Residue replacements in a minibinder against a bacterial cyclophilin-like domain

The surface that the binder covered on its target, a bacterial cyclophilin-like domain-containing protein, was made of strands and the loops beside them. It offered aromatic and other nonpolar side chains, a few charged groups, and stretches of loop rich in glycine and serine. Every structure and outcome here came from computation, so a prediction, not an experiment, scored each variant.

Target sequence: MQITVSTNGVSIAYELNDSTASKELYAQLPMTIEVEDYGGLEKIFYPPNKLATSDTPLVKKANVGTLAYYAPWGDVVMFYKGFGSASGLYELGHAVSGADQITSLSGTIQIEKSGD

Starting binder, 88 residues: GDIVMQNFDLEEKTADIELDDVDYTLELTDITDDTATVVVTDADGNTASKEVPVDGTPFTITVDGVEFELRLYRKEDIFMLIIEVINQ

The two are predicted to dock like this:
């Protein structure tokens, strides 16, 4: 499963893992949604429906381009800075292109199934 | 330095973390609608605390000569603390 996150000439492609959380995110696409920035680490958005995490691997250390779900707030996280550890994060996938453009996401973004 | 993203709630206000291979205990105390006190304790028991707003405004704290940047966020009763070693 691949998804594309885009706005105003910025485009990031993610490969999703096969977890329940990733399938539930994929099933909610397409989205037009607001992106927020936290801590100089991440861009986030809130999927309309929370994701089930029962079979989803935890993220202990994030890399640039990690895609995760922060279950405490119910947001999807697009990391643009690597860091040593995190709590409450579930791995959804990783960037396969455009990871250097994640910091440029702002305002309203489009999230689509790749090839749609 | 190293960065940690740690969540807390009203039932679980403490966490053990590792920053640059050094262990710390984090605690939130004195929680209000718009602030909380972040307490950082190292393995030797050296402790410092700082009252911070829950809006992500950066603050600094020093524990035994190690300087950290703190940012605290809150949505409902779930807190996210981002703590980074900036000088050691």
């Amino acid at each position: 499963m691949q998804i594309t996150v885009s706005t105003n000439g910025v485009s990031i492609a993610y490969e999703l893992n096969d977890s329940t959380a990733s399938k539930e995110l994929y099933a909610q696409l397409p989205m037009t949604i607001e992106v927020e920035d936290y801590g100089g680490l991440e861009k986030i958005f809130y999927p309309p429906n929370k994701l089930a995490t029962s079979d989803t691997p935890l993220v202990k250390k994030a890399n640039v381009g990690t895609l995760a779900y922060y279950a405490p707030w119910g947001d999807v996280v697009m990391f643009y800075k690597g860091f040593g550890s995190a709590s409450g994060l579930y791995e959804l996938g990783h960037a396969v292109s455009g990871a250097d453009q994640i910091t440029s996401l702002s305002g309203t973004i489009q999230i689509e199934k790749s090839g749609d | 330095g190293d960065i940690v993203m740690q969540n807390f709630d009203l039932e679980e206000k403490t966490a053990d973390i590792e920053l640059d291979d050094v262990d710390y205990t984090l605690e939130l105390t004195d929680i209000t609608d718009d602030t909380a006190t972040v307490v950082v304790t190292d393995a030797d028991g050296n402790t410092a605390s700082k009252e911070v707003p829950v809006d992500g405004t950066p603050f600094t704290i020093t524990v035994d000569g190690v300087e950290f940047e703190l940012r605290l966020y809150r949505k409902e009763d779930i807190f996210m603390l981002i703590i980074e070693v900036i000088n050691q």

At the start, binder strand 1 ran along the target loop from G84 to S87, pairing with its backbone. Binder strands 7 and 8 covered target Y38, G39, L41, Y46, Y70, P72 and W73. Each variant was made from the best design so far, called the reference, and compared with it.

E18L+I78D scored about level with the starting design, which remained the reference. On binder strand 2, E18 had no stable contact and L18 only grazed target S85. On strand 8, aspartate lost the packing of I78 against target W73 but kept the contact with P72 and the backbone hydrogen bond to W73. A backbone bond needs no particular side chain, which may explain the tolerance.

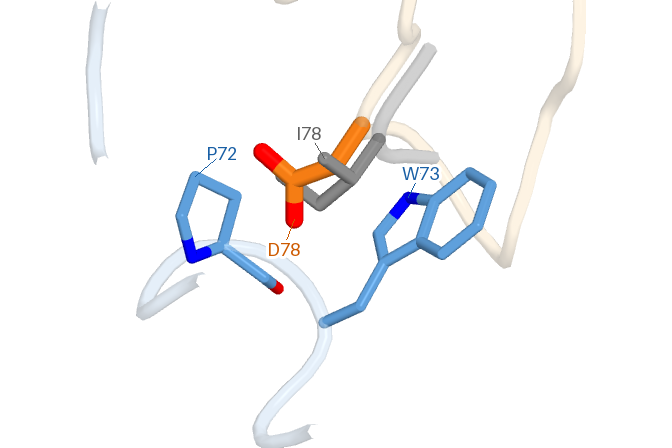
I78D beside target P72 and W73, with the old side chain in gray, the new one in orange and target residues in blue. Only one of the repeated predictions is pictured each time, with dashes for its possible hydrogen bonds; the text goes by what most predictions agree on, which may be fewer bonds.

R71F scored above the reference and was carried forward. Both side chains, on binder strand 7, lay against target G39. Glycine leaves its backbone exposed, and a flat ring probably covered that spot better than a flexible, charged arginine. Elsewhere, binder M5 gained contact with target E42 and F79, while the salt bridge from binder E84 to target K81 was lost.

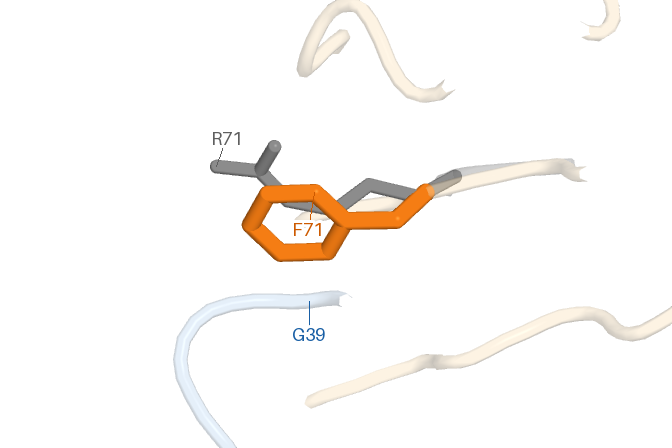
R71F beside target G39.

I3L scored below the reference and was dropped. Leucine on binder strand 1 still touched target L41 and F83 and paired with the backbone of G84, but it no longer packed against K81. The binder's E84 salt bridge returned without making up the difference. Isoleucine branches closer to the backbone, a shape that may have suited both the strand and this patch.

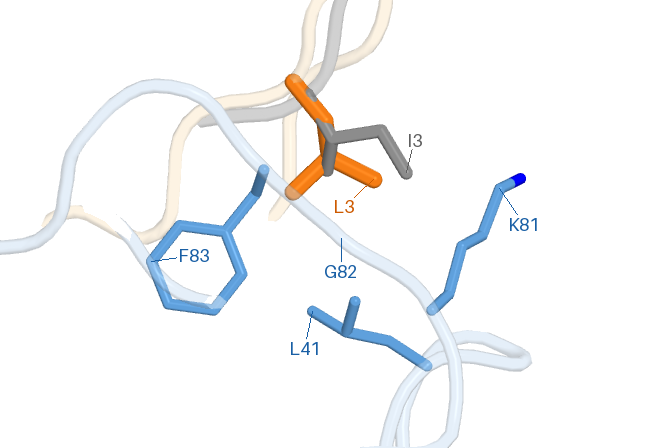
I3L among target L41, K81, G82 and F83.

V4I+Y73N also came in below the reference. Binder position 4, on strand 1, only brushed target S85 with either residue. On strand 7, Y73 had rested against target Y38, G39 and W73 and hydrogen-bonded to the G39 backbone. N73 gave up G39 and made a backbone hydrogen bond to Y38, while binder M5 shifted from target Y70 and L89 to L41 and F83. Losing the tyrosine seemed the likelier cause, though neither replacement was tested alone.

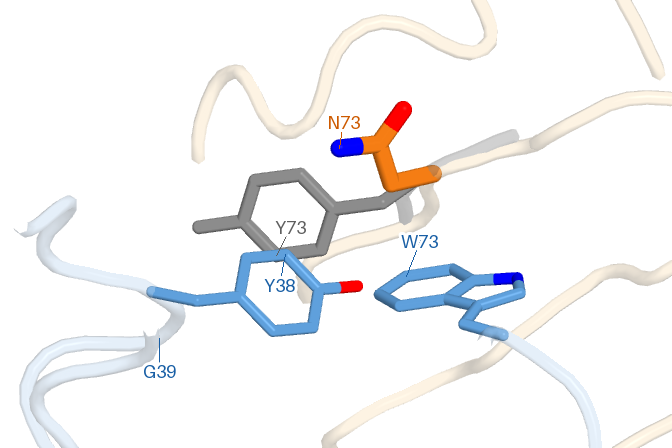
Y73N with target Y38, G39 and W73.

With R74E the score was essentially unchanged, and the reference stayed. This strand 7 position made only glancing contact with target W73 before and after, which probably explains why reversing its charge mattered so little. Neighboring binder K75 lost a hydrogen bond to target Y38 at no evident cost.

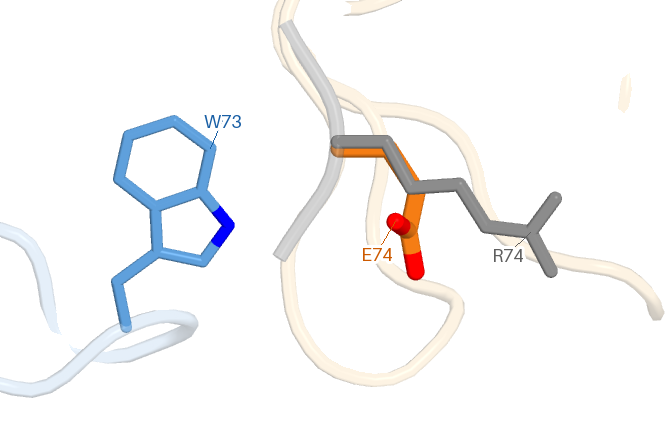
R74E near target W73.

F71H+Y73L scored below the reference. On binder strand 7, H71 kept contact with target G39 and added Y38, and both new residues made backbone hydrogen bonds to Y38. Leucine, however, lost the tyrosine's packing and hydrogen bond at G39, and binder M5 again left target Y70 and L89. The resemblance to the Y73N variant suggested a need for tyrosine's reach and hydroxyl, although the more polar ring at 71 could have contributed.

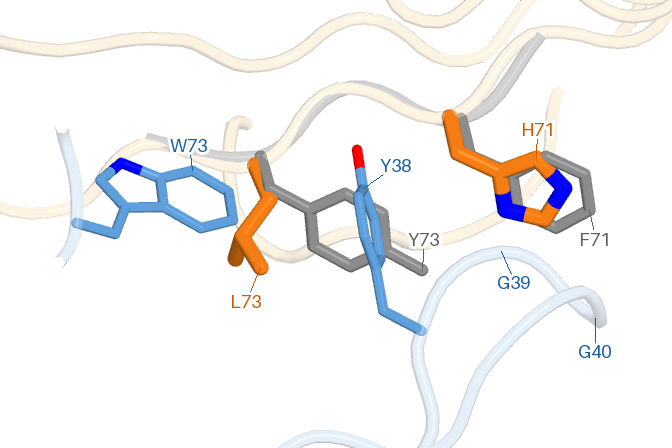
F71H+Y73L with target Y38, G39, G40 and W73.

The variant F71L+K75R fell below the reference. Binder L71 hardly reached target G39, where the phenyl ring had rested. Further along strand 7, arginine kept the lysine's contacts with target Y46 and W73 but lost its packing and hydrogen bond with Y38. Binder D2 also lost its hydrogen bond to the backbone of target G84. Either replacement could have been responsible.

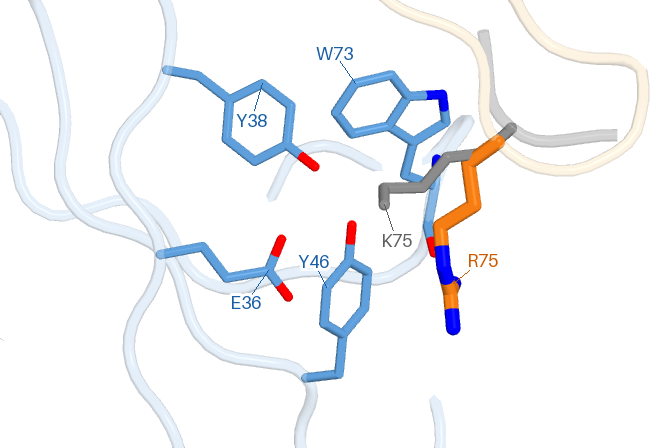
K75R with target E36, Y38, Y46 and W73.

F71I, on its own, scored below the reference. Isoleucine still touched target G39, and the only contact lost was between binder M5 and target E42. Since arginine had also done less well here, the advantage of phenylalanine probably lay in its broad, flat face, which a branched nonpolar side chain could not supply.

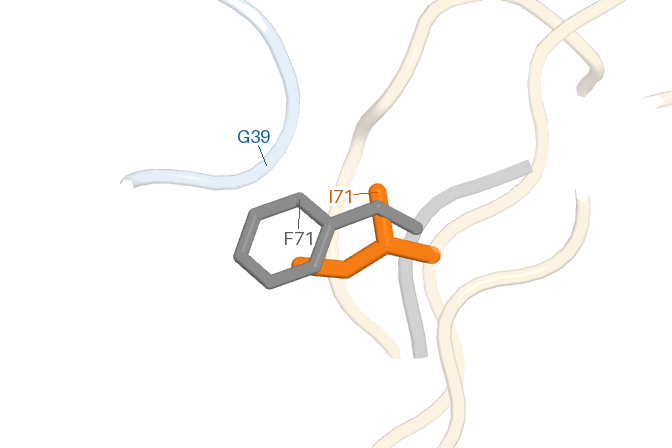
F71I beside target G39.

Y73Q+M80A likewise scored below the reference. Glutamine stayed against target Y38 and W73 but lost the tyrosine's hold on G39. On binder strand 8, alanine kept contact with target Y70 and W73 but no longer packed against Y38 as methionine had. New backbone hydrogen bonds to Y38 did not compensate. Both smaller residues may have left this aromatic patch less well covered, and their effects could not be separated.

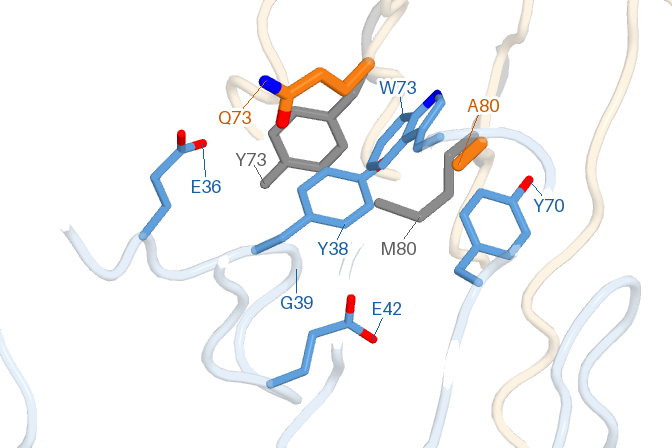
Y73Q+M80A with target Y38, G39, Y70 and W73 among the residues drawn.

I78E scored on a par with the reference and was not kept. Like aspartate earlier, glutamate held on to target P72 and the backbone hydrogen bond to W73 while losing the packing against that tryptophan. This strand 8 position apparently accepted a negative charge without profiting from it.

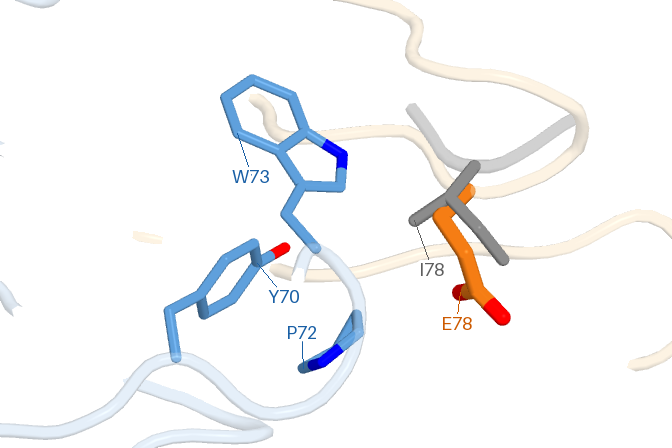
I78E near target Y70, P72 and W73.

I82L put the design below the reference. On binder strand 8, isoleucine had touched target Y38 and L41, whereas leucine touched G39 and L41. Binder D2 lost its bond to target G84, and binder M5 its contact with target E42. As the two side chains are equal in size and similarly nonpolar, shape was the likely difference.

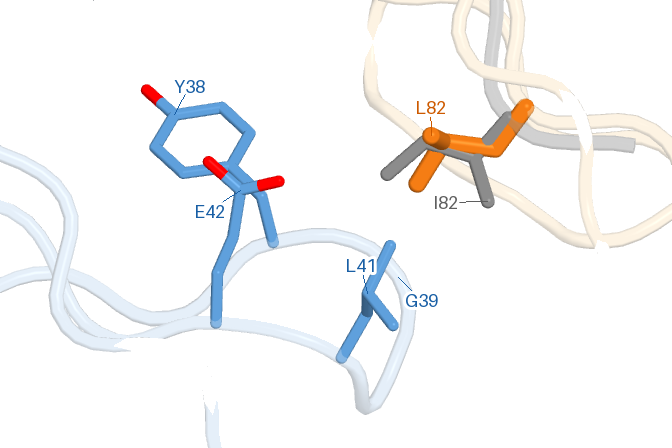
I82L among target Y38, G39, L41 and E42.

Q6L scored below the reference as well. Glutamine on binder strand 1 had hydrogen-bonded to target S87. A leucine side chain cannot do so, and it merely skimmed target Y70 and S87. The bond from binder D2 to target G84 went too, so the strand probably lost polar anchoring with little packing in return.

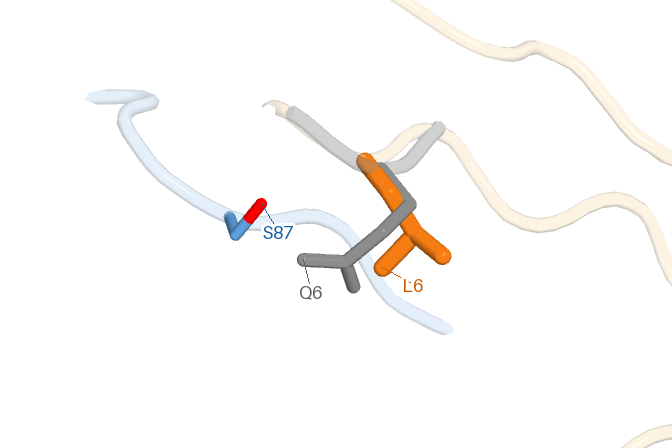
Q6L beside target S87.

V4D+R74E scored above the reference, and both replacements were carried forward alongside R71F. Binder D4 lightly touched target F83 and G84, where valine had brushed S85, and position 74 stayed at the fringe of target W73. The larger change was along strand 1. Binder D2 and I3 lost their hydrogen bonds to target G84, and I3 left F83, while binder M5 gained target L41 and F83 and binder N7 bonded to target Y70. Because R74E alone had changed little, V4D was the probable driver, perhaps by letting the strand settle differently.

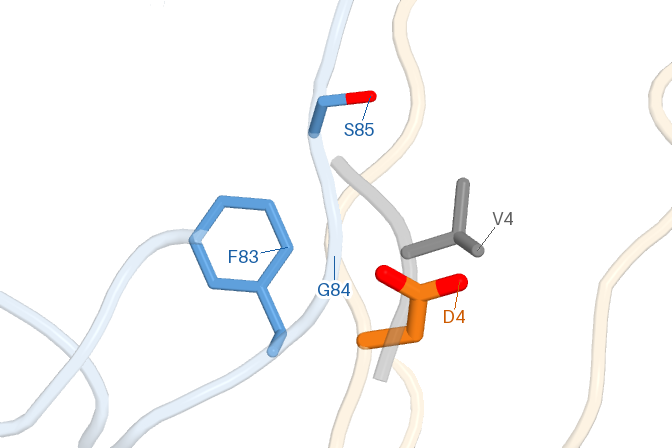
V4D near target F83, G84 and S85.

N7T scored above that reference and took its place. Threonine on binder strand 1 preserved the asparagine's hydrogen bonds to target Y70 and the S87 backbone, as well as its packing on Y70. It added packing against S87, and binder M5 regained target Y70. Threonine carries a hydroxyl and a methyl group and favors strands, which plausibly gave a closer fit with the same polar links.

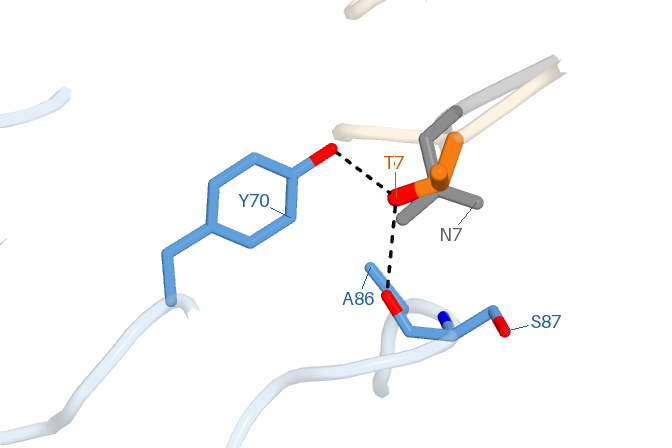
N7T with target Y70, A86 and S87.

D4N landed below the reference. Where aspartate had only skirted the target loop, asparagine hydrogen-bonded to S85, and binder M5 paired with the backbone of target S85 and S87. Yet M5 lost target L41, and binder I82 lost target G39. The extra hydrogen bonds may have held strand 1 in a position that packed less well, consistent with an indirect benefit from aspartate.

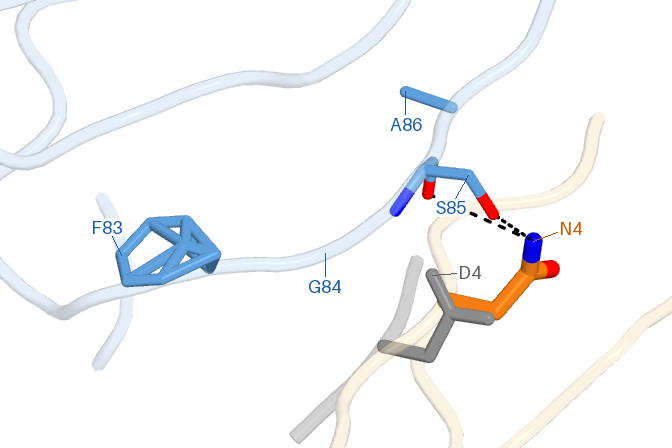
D4N beside target F83, G84, S85 and A86.

F71T+K75L scored far below the reference. On binder strand 7, F71 had covered target G39, while K75 had lain against target Y46 and W73 and hydrogen-bonded to Y46. The variant could not be placed reliably on the target, so its contacts were unknown. Removing the ring and the lysine together may have undermined this whole side of the interface.

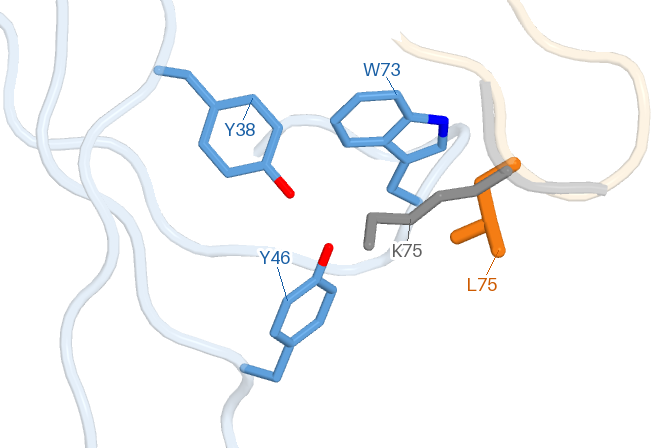
K75L with target Y38, Y46 and W73, the variant laid onto the earlier design's pose.

Q6R, too, scored far below the reference. Glutamine had bonded to the backbone of target S85, and arginine still made a hydrogen bond to that serine. Its neighbors on strand 1 fared less well: binder M5 lost target Y70 and F83, and binder T7 lost its bond to Y70. Despite new contacts from binder D4 and K75, the longer, charged side chain appeared to unseat a more valuable part of the strand.

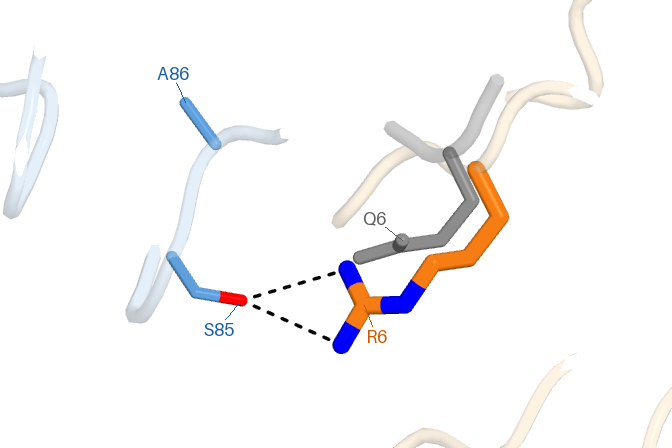
Q6R near target S85 and A86.

I78V scored above the reference and was kept. Valine retained the packing against target P72 and W73 and the backbone hydrogen bond to W73, so the contacts did not explain the gain. A smaller branched side chain may simply have fitted more easily between binder strand 8 and this loop.

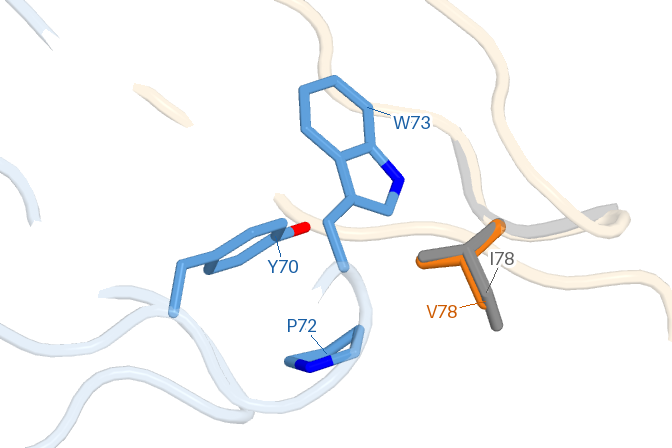
I78V with target Y70, P72 and W73.

The best design overall was V4D+N7T+R71F+R74E+I78V. It scored far above the starting design, and its interface was predicted with confidence.

Final binder: GDIDMQTFDLEEKTADIELDDVDYTLELTDITDDTATVVVTDADGNTASKEVPVDGTPFTITVDGVEFELFLYEKEDVFMLIIEVINQ

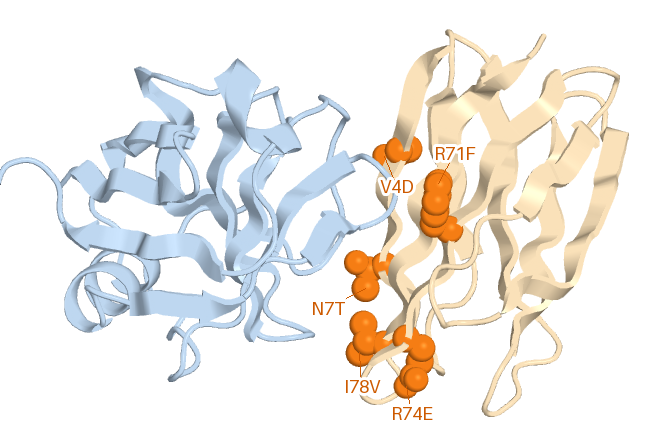
The whole final complex, with the target in pale blue, the binder in pale orange and side chains that differ from the start as orange spheres.

On binder strand 1, the predictions favored nonpolar anchors interspersed with polar residues. I3 lay against target L41 and K81, and M5, never itself replaced, reached target L41, Y70, F79, F83 and L89. Glutamine at binder position 6 and threonine at 7 supplied hydrogen bonds to the serine-bearing loop and target Y70. Aspartate was preferred at 4 despite little direct contact.

On strands 7 and 8, the predictions favored a flat, nonpolar ring at 71 over target G39, valine at 78 against target P72 and W73, and isoleucine at 82 against target L41. Binder Y73, bonded to the G39 backbone, and the long side chains of K75 and M80, lying on the target's aromatic residues, also looked worth keeping, though each was replaced only in combination. Negative charge was tolerated at 74 and 78. For predicted binding, the things to avoid were leucine in place of isoleucine at 3 or 82, leucine or arginine at 6, losing the ring at 71 or 73, and adding hydrogen bonds at the expense of packing.